Scientist: The target is the flagellar protein FlgN from Pelotomaculum.

Target sequence: MEQGVRDWLRQTVELTARKKDLLKEILQLTAAQTGLLEPGQVQDLLTLVKQRQKYVDDITVIDAELLQAEAKILDLCGITSWPSGKTVYNSEWQKIDDLRQDIQALLREAQSLDKSNRLAISKKCEELKISIKSLRDRKASLKAYHMTALQPDGYFIDQKK

Starting binder: MSEEEEDEEERKKERQIVVLAFLMVIQLASIALLEMKENGEDDEEEIKKIREEMKKAVKKFDKLLEEI

A model of the two together, with the target as the first chain:
Amino acid sequence: MEQGVRDWLRQTVELTARKKDLLKEILQLTAAQTGLLEPGQVQDLLTLVKQRQKYVDDITVIDAELLQAEAKILDLCGITSWPSGKTVYNSEWQKIDDLRQDIQALLREAQSLDKSNRLAISKKCEELKISIKSLRDRKASLKAYHMTALQPDGYFIDQKK
Amino acid sequence: MSEEEEDEEERKKERQIVVLAFLMVIQLASIALLEMKENGEDDEEEIKKIREEMKKAVKKFDKLLEEI
Repeated sequence: MEQGVRDWLRQTVELTARKKDLLKEILQLTAAQTGLLEPGQVQDLLTLVKQRQKYVDDITVIDAELLQAEAKILDLCGITSWPSGKTVYNSEWQKIDDLRQDIQALLREAQSLDKSNRLAISKKCEELKISIKSLRDRKASLKAYHMTALQPDGYFIDQKK
Repeated sequence: MSEEEEDEEERKKERQIVVLAFLMVIQLASIALLEMKENGEDDEEEIKKIREEMKKAVKKFDKLLEEI
């Protein structure tokens, strides 16, 4: 194996391992979201969402670097597609394949958590809408009482024609 | 509770709804984009559509948060 190919493979292992670690962090932040749905926790929830989005952005940068490294490896090896499954050439190829399988599993888990969290968040949004309507109805009723109470005693002067 | 306190409580709940809606939109789109890239799906038109929807949602939520 040419030394250039081995250097690109080692870089691919390192980048792929970092991507896996970032996905683990994303899972932890995603799992913590439903514990922050109380009214006094809105700022903490927003901070957590921004941190998760930063990790997503970091993965996007890593994916661009991986695409370049993988294209280089394919060109230098004279192959057109990344070997997968049971077709491996050395321990570095095997490590990359294992890491990519782990990443695929982590992404499926993140999608499942997002779906579950979305149900809890949607329920909370509905509760908030009902609470806001209650506050508005109470304000309207209170304003009507103030108008009625003022009219009979002090401001009831021009209903006669 | 005073009328000013009830008005502030209503605004806090409106702000919380906006943050929760933003969370639902941005999270779904972010993981979908990462999954498409990991699976080697090169549907550039669908990726572009998702990014445009995310941009629209972010602008809408930023405006709502400033008004609340």

Colleague: All structures and changes in binding here are predicted, not measured.

Scientist: The first round changes the binder's first helix: glutamate 9 to alanine and glutamate 38 to aspartate. Glu9 touches target Leu135; Glu38 forms salt bridges with target Lys19 and Arg100 and rests on Ile103, Gln104 and Leu107. What do you predict?

Colleague: Probably much weaker engagement. No reliable bound structure emerges. Aspartate keeps the charge but may lack the reach, though either substitution could be responsible.

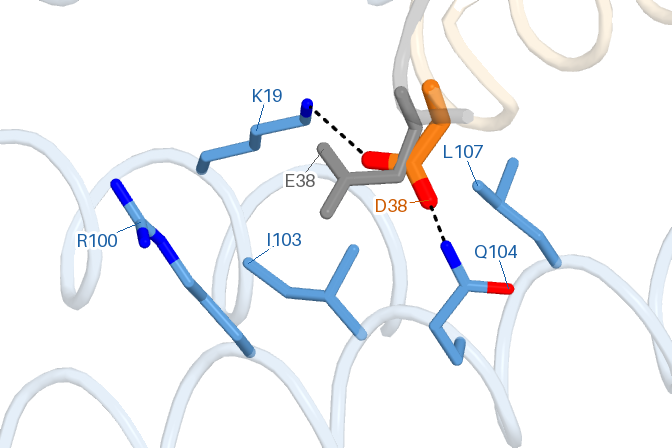
Glutamate 38 to aspartate near target Lys19 and Arg100, with the old side chain gray, the new orange and the target blue. In every panel, a dashed line is a polar contact in that particular model; the text goes by what most predictions agree on, which may be fewer bonds.

Scientist: Next, serine 30 to histidine and leucine 34 to phenylalanine. Ser30 hydrogen-bonds to target Gln53, both touch Val56, and Leu34 also contacts Ile59. Suppose I claim this binds better?

Colleague: I disagree; it is predicted to bind worse. Its placement is uncertain, but two rings may crowd this surface.

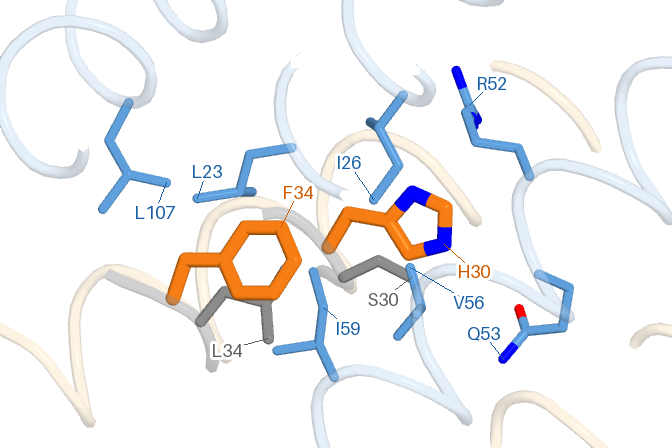
Serine 30 to histidine and leucine 34 to phenylalanine near target Gln53, Val56 and Ile59.

Scientist: Is lysine 13 to leucine, with leucine 28 to lysine, a gain? Lys13 contacts target Leu128, Ser131 and Ile132, hydrogen-bonding to the serine; Leu28 grazes Asp114 and Arg118.

Colleague: Yes, a large predicted gain, making this the template, the design we build on. Leu13 sits against target Ser131 and Ile132, while Lys28 stays peripheral. Leucine plausibly suits that largely nonpolar patch, though the substitutions aren't separated.

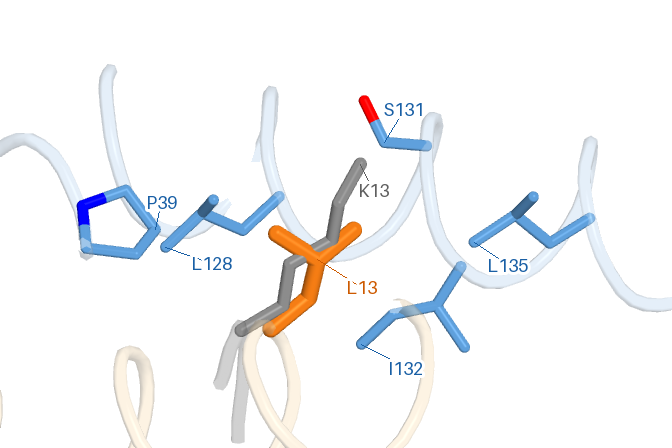
Lysine 13 to leucine near target Ser131 and Ile132.

Scientist: Do glutamine 27 to threonine and lysine 37 to arginine compromise recognition? Gln27 hydrogen-bonds to target Gln33, Asp114 and Asn117; Lys37 touches Asp63.

Colleague: No, predicted recognition improves, and both enter the template. Thr27 keeps the bond to target Gln33 and touches Asp114; Arg37 still meets Asp63. These contacts don't explain the gain.

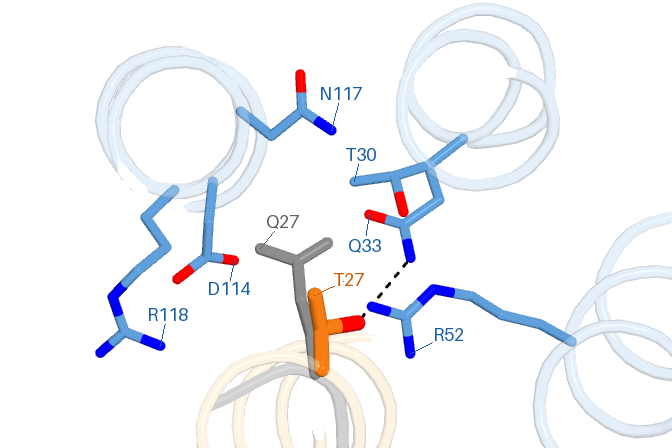
Glutamine 27 to threonine near target Gln33, Asp114 and Asn117.

Scientist: Are leucine 13 to valine, leucine 34 to valine and glutamate 35 to asparagine an improvement? Leu13 contacts target Ser131 and Ile132, Leu34 contacts Ile59 and Leu107, and Glu35 hydrogen-bonds to Gln111.

Colleague: No, a predicted step backward. Both valines still pack, but Asn35 loses the bond to target Gln111, perhaps because it is too short.

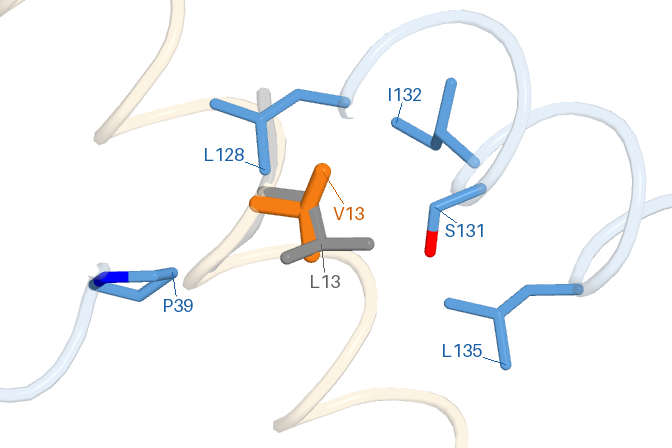
Leucine 13 to valine near target Leu128 and Ile132.

Scientist: Do glutamate 10 to glutamine, threonine 27 to serine and aspartate 42 to methionine enhance binding? Glu10 pairs with target Arg136 and Lys139, Thr27 bonds to Gln33, and Asp42, in a loop, brushes Leu67.

Colleague: No, predicted binding falls sharply. Gln10 loses both salt bridges, Ser27 switches to target Arg52 and Asp114, and Met42 finds no lasting partner. Losing Glu10's charge is a likely contributor.

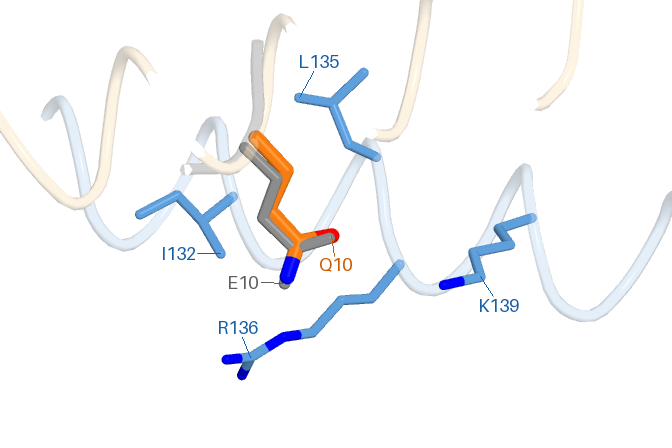
Glutamate 10 to glutamine near target Arg136 and Lys139.

Scientist: What follows from leucine 20 to phenylalanine with methionine 24 to glycine? Leu20 nestles among target Leu37, Ile121, Lys124 and Cys125; Met24 lies against Arg118 and Ile121.

Colleague: Probably far weaker engagement. Phe20 reaches target Leu45 and Leu128 but leaves Ile121, which Gly24 scarcely contacts. Glycine removes packing and may also destabilize the helix.

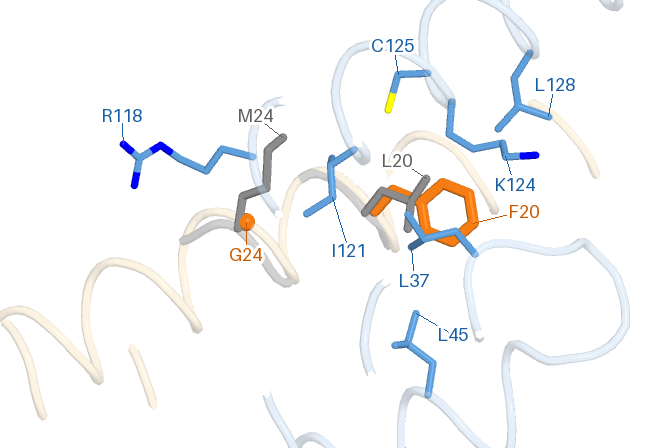
Leucine 20 to phenylalanine and methionine 24 to glycine around target Ile121.

Scientist: Take glutamine 16 to asparagine and, in the second helix, arginine 51 to tyrosine. Gln16 bonds to target Leu37's backbone; Arg51 touches Thr60. Would you agree this beats the template?

Colleague: No, it is expected to bind worse. Asn16 keeps the same partners and Tyr51 hydrogen-bonds to target Asp57, so the cause is unclear.

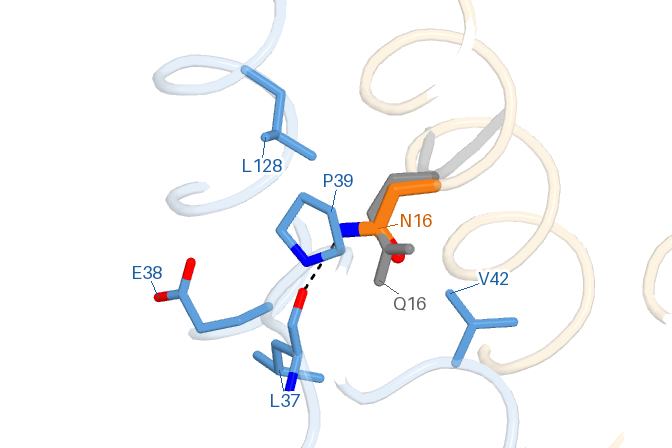
Glutamine 16 to asparagine near target Leu37 and Pro39.

Scientist: Should leucine 23 to methionine with glutamate 35 to glutamine count as a gain? Binder Leu23 contacts target Gln33, Leu45 and Ile121; Glu35 bonds to Gln111.

Colleague: No, it loses predicted binding. Met23 adds target Val49, but Gln35 lets go of Gln111. Asparagine did too, suggesting that charge matters here, beyond length.

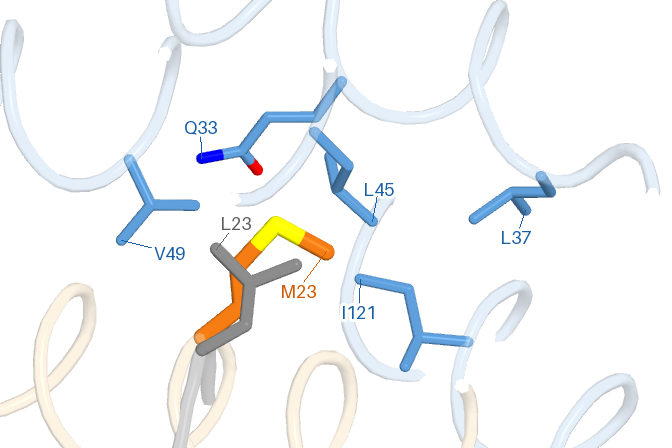
Leucine 23 to methionine near target Leu45, Val49 and Ile121.

Scientist: Does recognition suffer with leucine 20 to tryptophan, serine 30 to glutamine and arginine 51 to histidine? Leu20 occupies the target's Leu37–Ile121 patch, Ser30 now bonds to Arg52, and Arg51 touches Thr60.

Colleague: Yes, in the prediction. Gln30 and His51 add hydrogen bonds, but Trp20 shifts toward target Glu38 and Pro39. As in the phenylalanine variant, binder Gln16 loses its bond to the target backbone, suggesting that rings at 20 disturb neighbors.

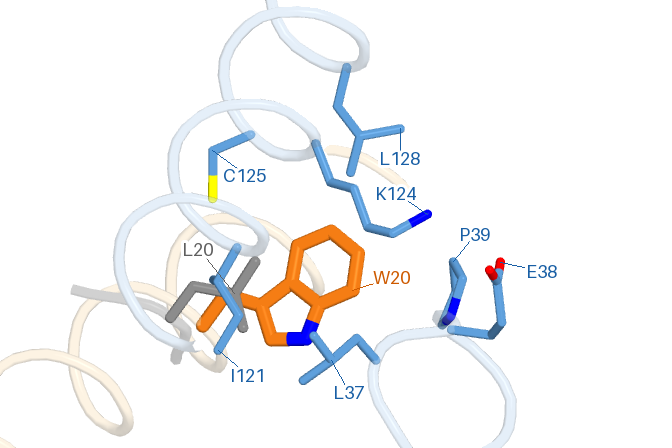
Leucine 20 to tryptophan near target Leu37, Pro39 and Ile121.

Scientist: Would lysine 12 to tyrosine, glutamate 38 to glutamine and aspartate 62 to tryptophan improve on the template? Lys12 touches target Pro39; the acids pair with Lys19 and Lys50, respectively.

Colleague: No, the modelled result is worse. Tyr12 bonds to target Gly40's backbone, but Gln38 has only a hydrogen bond to Lys19, and Trp62 makes no stable contact. Two lost salt bridges probably outweigh the addition.

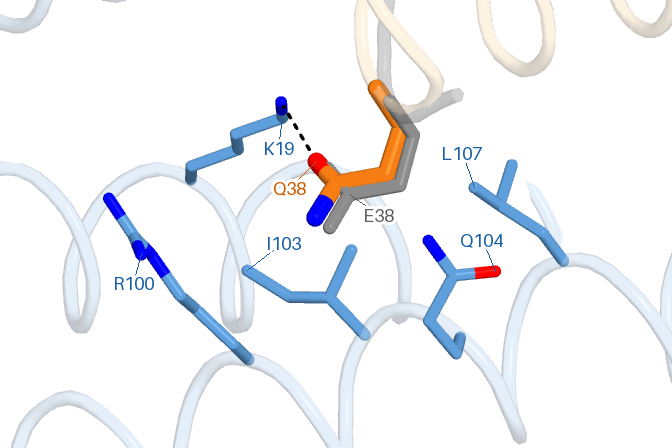
Glutamate 38 to glutamine near target Lys19 and Leu107.

Scientist: Do isoleucine 17 to phenylalanine and isoleucine 31 to valine strengthen binding? Ile17 lies on target Leu128 and Lys129, Ile31 on Ala110 and Asp114.

Colleague: No, they reduce predicted binding. Phe17 adds target Cys125, while Val31 hardly reaches the surface. Either the ring's bulk or the missing carbon could be costly.

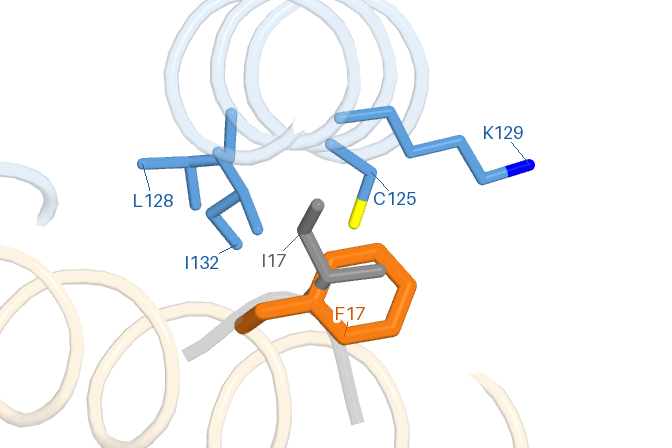
Isoleucine 17 to phenylalanine near target Cys125, Leu128 and Lys129.

Scientist: What do you expect from aspartate 7 to asparagine and valine 58 to isoleucine? Asp7 pairs with target Lys139; Val58 skims Val49, Lys50 and Gln53.

Colleague: Probably little change, so the template stays. Asn7 retains a hydrogen bond to target Lys139, and Ile58 packs against all three neighbors. The effects may be small or may cancel.

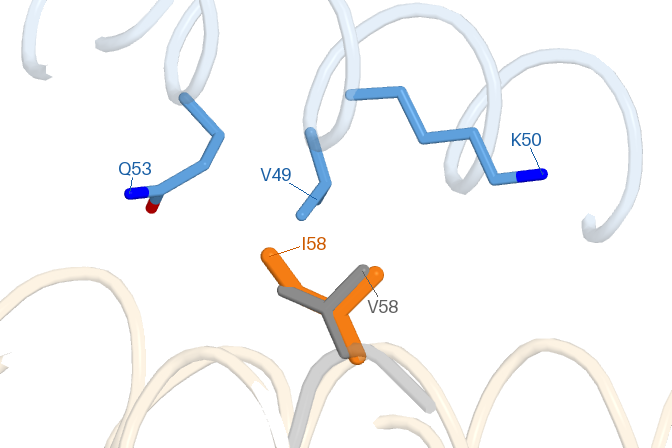
Valine 58 to isoleucine near target Val49, Lys50 and Gln53.

Scientist: Consider leucine 13 to asparagine with isoleucine 31 to valine. Leu13 meets target Ser131 and Ile132; Ile31 meets Ala110 and Asp114. If I call this a better binder, do you agree?

Colleague: No, it is computed to bind worse. Asn13 hydrogen-bonds to target Ser131 but puts a polar group beside Leu128 and Ile132, possibly a poor trade. Val31 again misses Ala110.

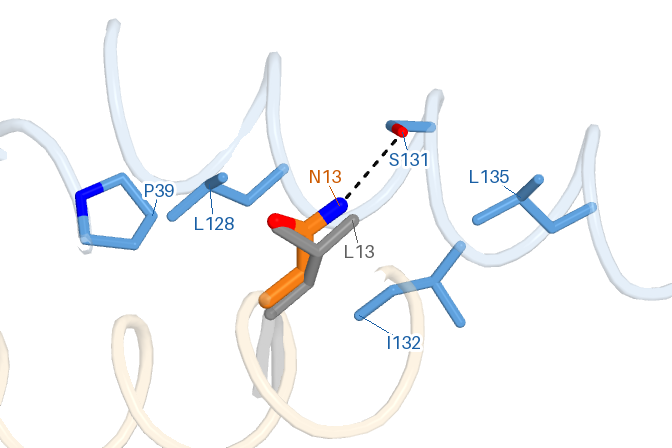
Leucine 13 to asparagine near target Leu128, Ser131 and Ile132.

Scientist: Is aspartate 7 to glutamate with leucine 20 to valine a gain? Asp7 pairs with target Lys139, and Leu20 packs among Leu37, Ile121, Lys124 and Cys125.

Colleague: No, a large predicted loss. Both new residues make only glancing contact. Since the Asn7 variant tolerated losing that salt bridge, I suspect valine underfills the patch at 20.

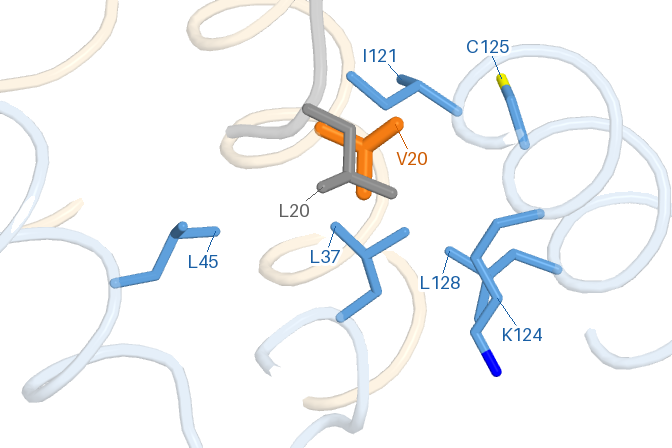
Leucine 20 to valine near target Leu37, Ile121 and Cys125.

Scientist: Do phenylalanine 61 to methionine, aspartate 62 to glutamate and leucine 65 to valine impair recognition? In the second helix, Phe61 contacts target Val42, Leu45 and Leu46; Asp62 pairs with Lys50; Leu65 contacts Val42, Gln43 and Leu46.

Colleague: No, predicted recognition improves, and all three are kept. Met61 trades target Val42 for Val49, Glu62 preserves the salt bridge, and Val65 retains leucine's partners. Flexible methionine may fit better, but no substitution is isolated.

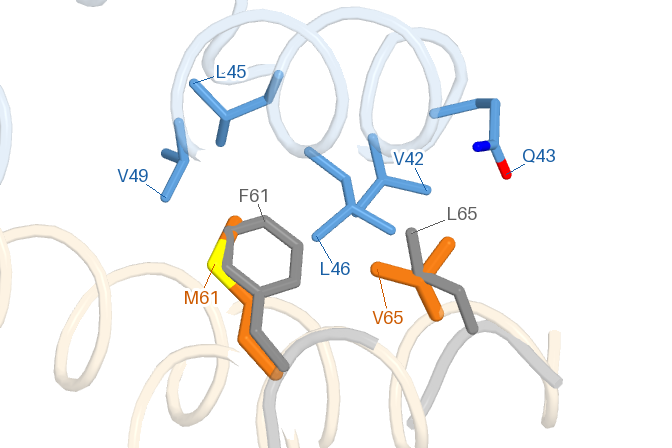
Phenylalanine 61 to methionine and leucine 65 to valine near target Val42, Leu46 and Val49.

Scientist: Which design is best overall?

Colleague: That one, with a confidently modelled interface and far better predicted binding than the start: MSEEEEDEEERKLERQIVVLAFLMVITKASIALLEMRENGEDDEEEIKKIREEMKKAVKKMEKLVEEI

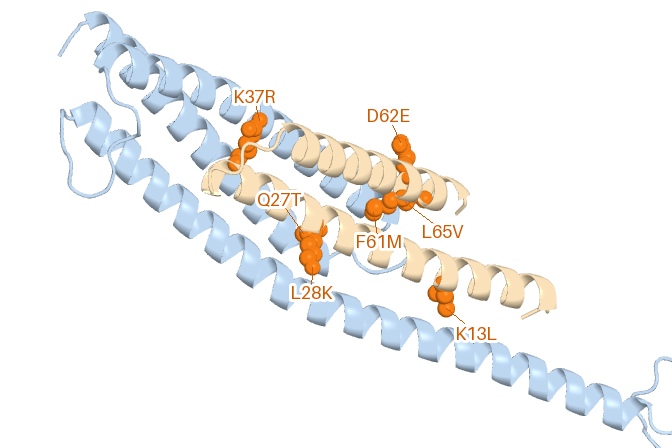
The final complex, target pale blue and binder pale orange, with changed side chains as orange spheres.

Scientist: What does this target want from a binder?

Colleague: The predictions favor aliphatic side chains along the binder's first helix: Leu13 and Ile17 against the target's Leu128–Ile132 stretch, Leu20, Leu23 and Met24 around target Ile121, and Ile31 and Leu34 farther along. The second helix covers target Leu46 with Met61 and Val65.

They also favor acids at binder positions 10, 38 and 62, facing target Arg136, Lys19 and Lys50, with Glu35 bonding to Gln111 and Thr27 to Gln33. They argue against neutralizing those acids, putting rings or valine at 20, or shrinking 24 or 31, and extra contacts alone are no guarantee. Every round combines substitutions, so these individual preferences remain inferences.